Scientist: A tyrosine stands among leucines and isoleucines on the helical face of our target, a coil-containing protein from an unclassified Caudoviricetes virus. The target reads: MALHPIVKKMRAKVREVEKELKDLVKEIKQEGEDFKDDMDITVHNFLLNTTPYLQDQYDGEYLELINKYARDMRAYKTKVAKVRNKLIKAQSDLTAAERVHGKK

The starting minibinder reads: MSKITKEAEKTFKKIEKIAETSPDKEAPIKLSEIIKRMYDRKAGSDDVEKLLLYFDIVDKIAIAWEKRVRRRRRR

The two are predicted to dock like this:
């Protein structure tokens, strides 16, 4: 037997949490690409408009876009922080198991 | 303290300066460039602390832009 059963279990838990983080990063990346495209369109429209009273309309459009993205990012901040705490715990448990049972 | 904390503070001050002092045509361009740069450096990273910084930068830009828009509408 190459690994103590407890060490094997803790390693599997670390991998599970690492996958959860990877999946979150993938989601964040996808939303970020969509946001960059939307932002480029909004900024382009900003540049095409030189009149003062249309300025307020385009300021509002940029504000709506960034506020929506900021709300989504606040939700991801919560999820990422939770996964970070899970990962710290899982890594600590693995280290403790390895100290007691050896790494073999 | 941490390198990340110092980087964050510099970036937050830059965001505020752009929102307060940049002309109307330049401010959204400059702020969007900050988001794009931070996205490229932070959002695709497995480094959790970099991800958390990215989220804070986005939040600060949203706050700073809202303050600018409210200030303009009160004129």

Colleague: That is the target's Tyr62, which lies near the binder's second and third helices. All structures and binding changes here are computed, not measured in the lab.

Scientist: The binder's Pro28 rests on target Phe46, Leu52 on Val80, and Asp56 pairs with Lys77. True or false: P28N+L52K+D56S changes predicted binding very little.

Colleague: False; predicted binding deteriorates sharply, and no reliable pose emerges. Making two nonpolar contacts polar while removing a salt bridge is plausibly too much.

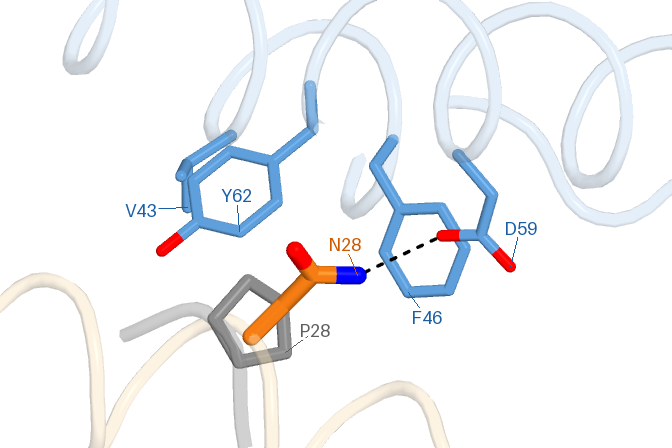
P28N near target Val43, Phe46, Asp59 and Tyr62, with the old side chain gray, the new one orange and target residues blue. Here and below, any dashes link polar atoms that lie close in one sampled model; some don't hold up in repeat predictions, and the text doesn't count them.

Scientist: Identify the impact of P28N+L31I+R72A. Besides the proline, it replaces binder Leu31, which grazes target Tyr62, and Arg72, which pairs with target Asp59.

Colleague: Predicted binding strength falls steeply, again without a dependable pose. P28N is common to both designs, making it suspect, though it never appears alone.

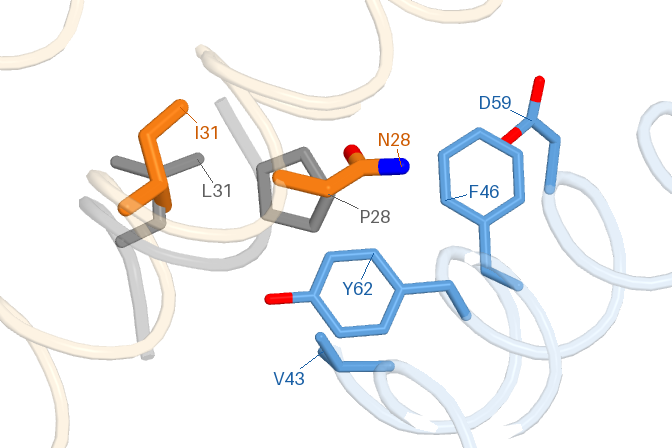
P28N and L31I beside target Val43, Phe46, Asp59 and Tyr62.

Scientist: Binder Phe55, on the third helix, nestles among target Ile28, Met73, Tyr76, Lys77 and Val80, while Glu66 touches Leu63. Does L31F+F55E+E66Q leave affinity intact?

Colleague: No, predicted affinity drops. Binder Phe31 and Gln66 keep their predecessors' contacts. Glu55 pairs with target Arg74 and Lys77 but leaves Ile28, Tyr76 and Val80, so salt bridges seem a poor trade for the ring's packing.

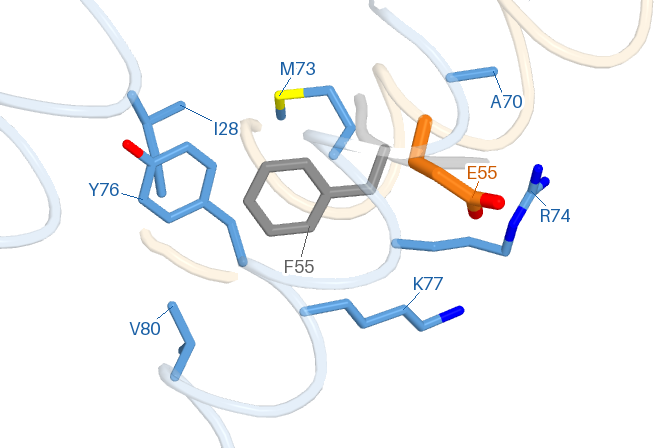
F55E among target Ile28, Met73, Arg74, Tyr76, Lys77 and Val80.

Scientist: Binder Ile61 and Ala62 both lie against target Ile66. Would F55T+I61N+A62R bind less well than the current lead, our starting design?

Colleague: Yes, far less well in the prediction, with no trustworthy placement. Threonine probably underfills the ring's pocket, and polar or charged groups make poor partners for an isoleucine.

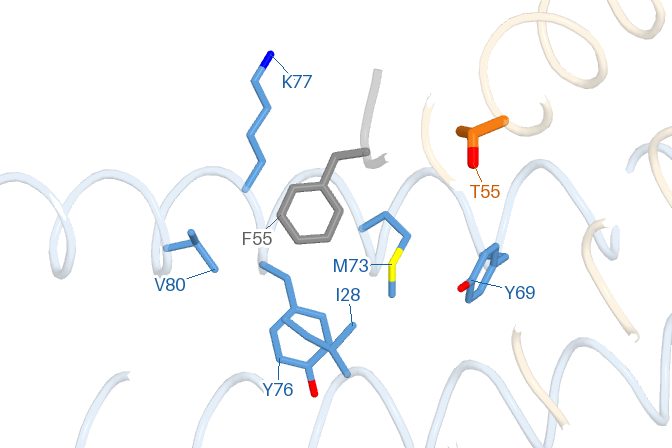
F55T laid onto the earlier pose, near target Ile28, Met73, Tyr76, Lys77 and Val80.

Scientist: Binder Leu51 brushes target Val25 and Val80. True or false: L51V+I61S changes binding very little.

Colleague: False; modelled binding deteriorates greatly. Binder Val51 only grazes target Ile28, and Ser61 hardly reaches Ile66. Binder Tyr54 also loses its hydrogen bond to target Tyr69, and Phe55 its contact with Val80. Shorter side chains may loosen the whole helix's fit.

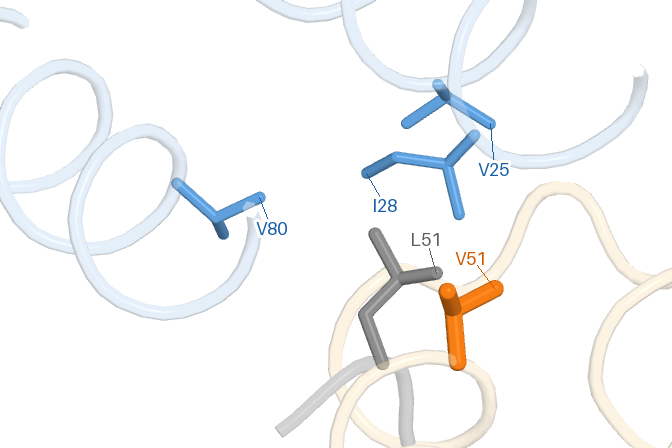
L51V with target Val25, Ile28 and Val80.

Scientist: Identify the impact of L52A+D59E. Binder Leu52 covers target Val80, and the binder's Asp59 pairs with Arg74.

Colleague: Computed binding strength decreases. Binder Glu59 keeps the salt bridge, but Ala52 has no lasting contact, and Glu49 lets go of target Arg84. Lost packing at 52 is the likelier cause.

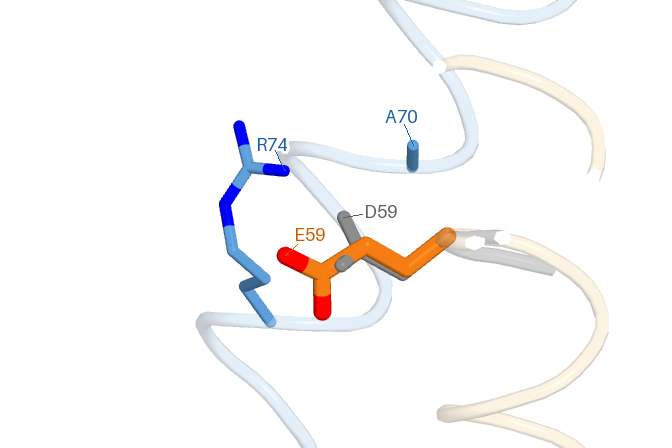
D59E beside target Ala70 and Arg74.

Scientist: Binder Tyr39, on the second helix, lies along target Lys29, Gly32, Glu33 and Lys36, hydrogen bonding to Glu33 and the Lys29 backbone. Does Y39N+E49W+D59Y, which also replaces the partners of target Arg84 and Arg74, leave affinity intact?

Colleague: No, predicted affinity plunges, and the pose is uncertain. Asparagine probably cannot span the tyrosine's site, but the lost acids could matter as much.

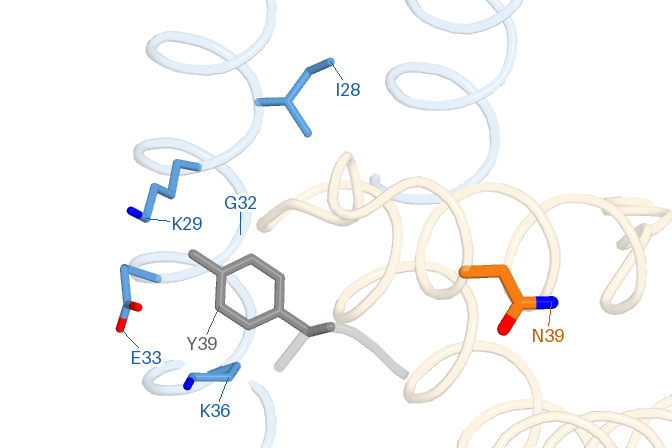
Y39N laid onto the earlier pose, near target Lys29, Gly32, Glu33 and Lys36.

Scientist: Binder Ile35 sits against target Phe35 and Met39. Would I35M+D56P+E66D, also replacing the partners of target Lys77 and Leu63, bind less well than the current lead?

Colleague: Yes, it is expected to bind much less well, and no convincing complex forms. Proline lacks the backbone NH a helix needs, so it may distort the third helix as well as removing a salt bridge.

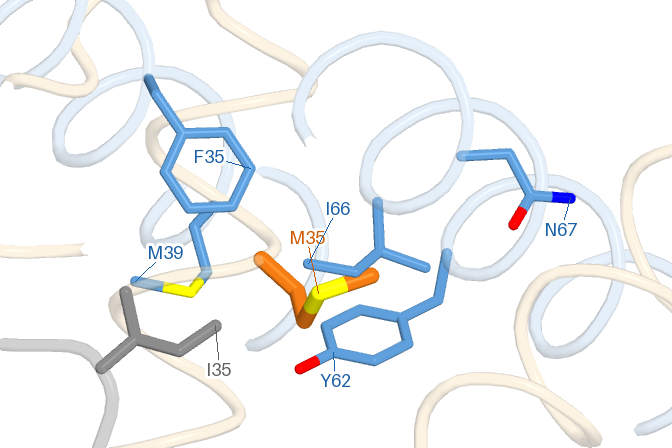
I35M laid onto the earlier pose, near target Phe35, Met39, Tyr62 and Ile66.

Scientist: True or false: Y39G+E66P, replacing the tyrosine over target Gly32 and the glutamate on Leu63, changes binding very little.

Colleague: False; predicted binding deteriorates severely, leaving no reliable pose. Glycine gives up the ring and its hydrogen bonds, and both new residues tend to destabilize helices, so the fold may suffer too.

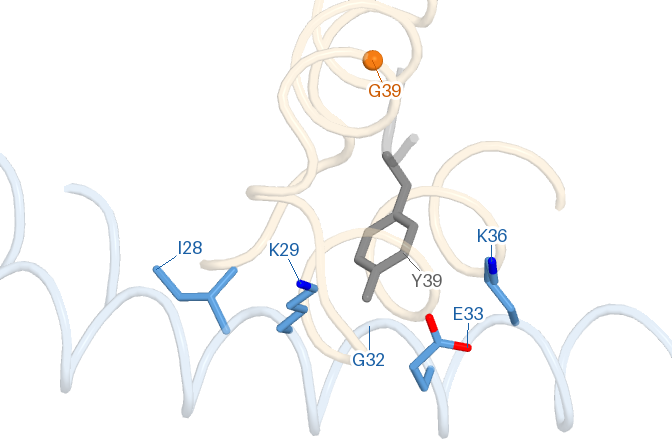
Y39G laid onto the earlier pose, near target Lys29, Gly32, Glu33 and Lys36.

Scientist: Identify the impact of S32R+L52V+F55L. Binder Ser32 touches target Met39, and the other two share Val80.

Colleague: Modelled binding strength decreases. Binder Arg32 adds contact with target Val43 and a salt bridge to Asp40. However, Val52 only skims Lys77, and Leu55 keeps just Met73 and Lys77. Being nonpolar seems insufficient here without the size to reach Val80.

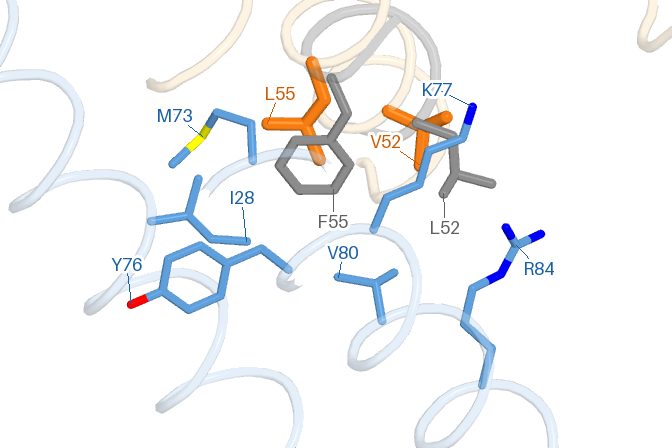
F55L and L52V near target Ile28, Met73, Tyr76, Lys77 and Val80.

Scientist: Binder Trp65 leans on target Asp59, Tyr62 and Leu63, hydrogen bonding to the Asp59 backbone. Does L52F+W65Y, which also replaces the leucine on Val80, leave affinity intact?

Colleague: Predicted affinity actually increases, making this the current lead. Binder Phe52 spreads across target Lys77, Val80 and Ala81. Tyr65 keeps the tryptophan's neighbors and hydrogen bonds to the target's Asp59 side chain. Binder Pro28 also gains packing and a backbone hydrogen bond with Tyr62. Broader coverage at 52 fits the earlier results, but either substitution could be responsible.

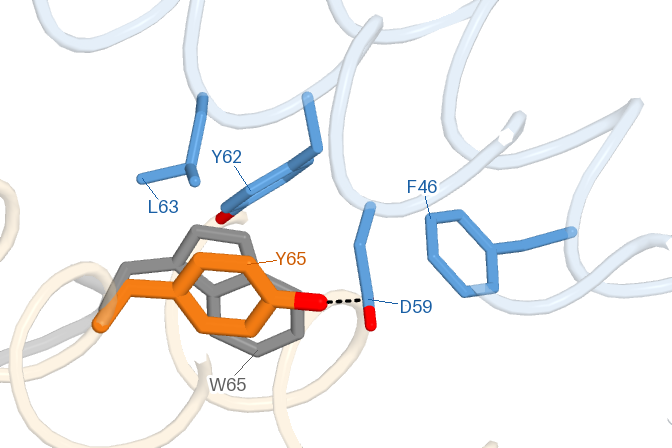
W65Y with target Phe46, Asp59, Tyr62 and Leu63.

Scientist: In this lead, binder Lys25, in a loop, hydrogen bonds to the backbone of target Asn49. Leu31 still grazes Tyr62, and Glu49 pairs with Arg84. Would K25A+L31F+E49K bind less well?

Colleague: Yes, less well by prediction. Binder Ala25 trades the hydrogen bond for contact with target Phe46, Phe31 adds nothing, and Lys49 finds no stable partner. A positive charge near target Arg84 may be unwelcome.

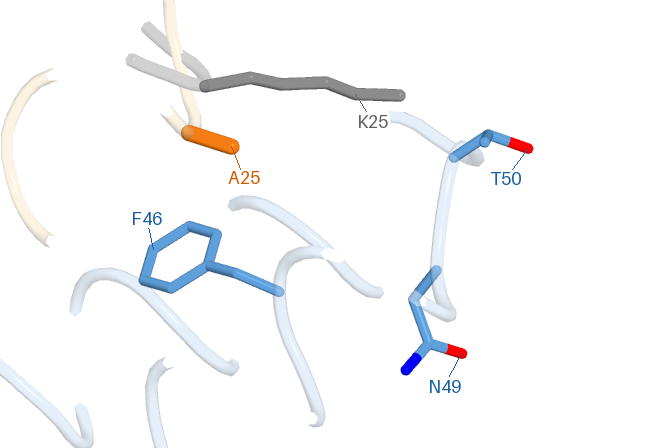
K25A near target Phe46, Asn49 and Thr50.

Scientist: The binder's loop residue Asp24 rests on target Gln55, while Ala43 has no regular partner. True or false: D24L+A43Q changes binding very little.

Colleague: False; computed binding deteriorates. Binder Leu24 still meets target Gln55, and Gln43 just brushes Lys29. Pro28 loses its hydrogen bond to Tyr62, and Val48 its contact with Val80. Leucine may suit this polar spot poorly, though the contacts give no clear explanation.

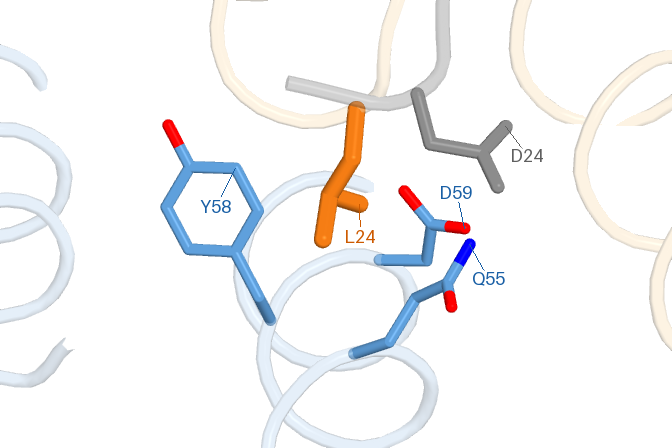
D24L near target Gln55, Tyr58 and Asp59.

Scientist: Identify the impact of K17E+K42F+V48I. Neither binder lysine holds a steady contact, while Val48 touches target Leu21, Val80 and Arg84.

Colleague: Predicted binding strength increases, and all three pass into the current lead. Binder Phe42 settles onto target Val25, Ile28 and Lys29, whereas Glu17 stays unengaged and Ile48 keeps only Leu21. Binder Ala43 and Asp46 now bond to Lys29, and Leu51 meets Ile28, although Pro28 loses its hydrogen bond. The ring covering a nonpolar patch is the likeliest reason, but it is not isolated.

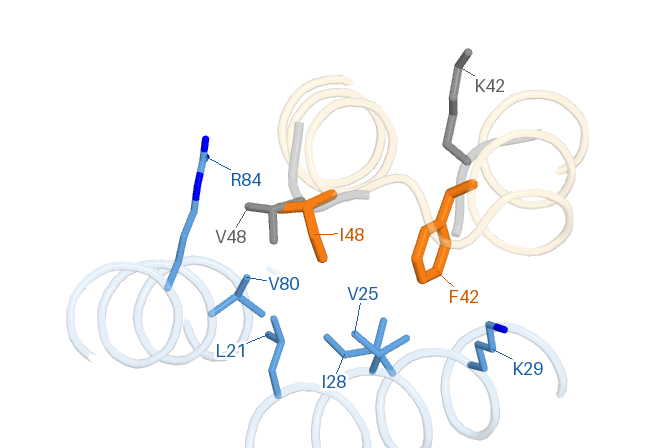
V48I and K42F with target Leu21, Val25, Ile28, Lys29, Val80 and Arg84.

Scientist: Binder Asp24 now also hydrogen bonds through its backbone to target Gln55, and Ile29 lies on Val43 and Leu47. Does D24S+I29V leave affinity intact?

Colleague: No, modelled affinity drops. Binder Val29 keeps both partners, but Ser24 only skims target Phe46 and Gln55. Lys25 loses its bond to Asn49, and Phe42 slips off Val25. A less firmly anchored loop could be the cause.

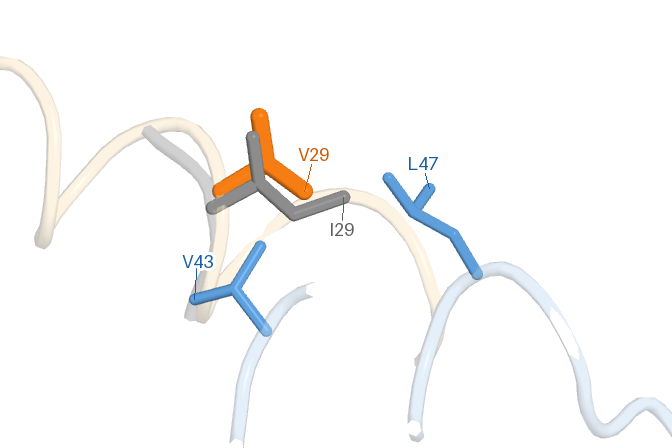
I29V against target Val43 and Leu47.

Scientist: Binder Lys3, on the first helix, makes no consistent target contact. Would K3E+I29V, with the same change over target Val43 and Leu47, bind less well than the current lead?

Colleague: Yes, it is predicted to bind less well. Binder Glu3 stays unengaged and Val29 keeps its partners, yet Asp24 loses its hydrogen bond and Phe42 leaves target Val25 and Ile28. Both valine designs fare worse, suggesting isoleucine's extra carbon helps seat the binder, though neither tests it alone.

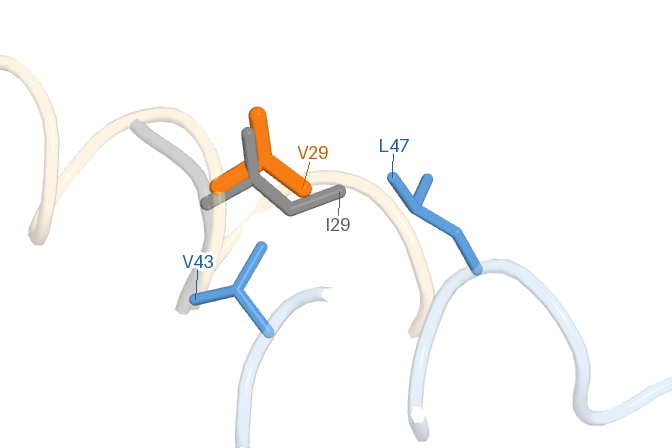
I29V beside target Val43 and Leu47.

Scientist: Which design is best overall?

Colleague: The one carrying K17E+K42F+V48I+L52F+W65Y. It is predicted to bind far better than the start, with a confidently modelled interface. Its sequence is: MSKITKEAEKTFKKIEEIAETSPDKEAPIKLSEIIKRMYDRFAGSDDIEKLFLYFDIVDKIAIAYEKRVRRRRRR

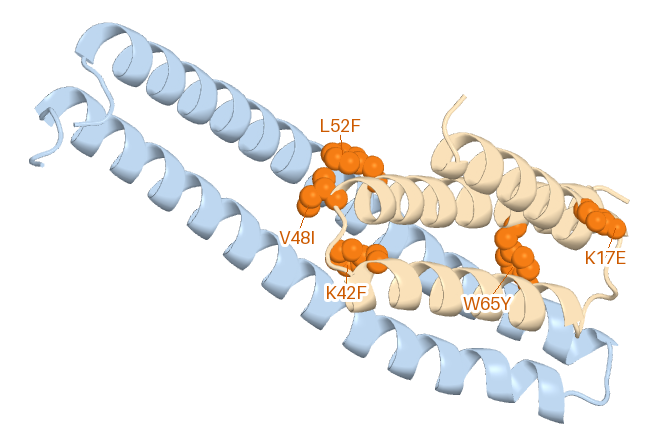
The final complex, with the target pale blue, the binder pale orange and side chains that differ from the start as orange spheres.

Scientist: So what does this target want from a binder?

Colleague: The predictions favor broad nonpolar coverage, with aromatic rings at the main sites. That means binder Phe55 between target Ile28, Met73 and Tyr76, Phe52 over Val80 and Ala81, and Phe42 on Val25 and Ile28. Tyrosine suits binder positions 39 and 65, where it can pack while hydrogen bonding to target Glu33 and Asp59, respectively. Binder Pro28, Ile29, Ile35, Leu51 and Ile61 fill the nonpolar surface between them.

Around that core, the favored design sets binder Asp40, Asp46, Asp56 and Asp59 against target Lys36, Lys29, Lys77 and Arg74, and binder Arg72 and Arg73 against target Asp59 and Asp56. It also keeps Asp24 and Lys25 in the binder's loop.

Since the substitutions come in groups, individual assignments remain inferences. Still, the predictions argue against shrinking the core side chains, trading their packing for polar or charged groups, or introducing proline or glycine within the contacting helices.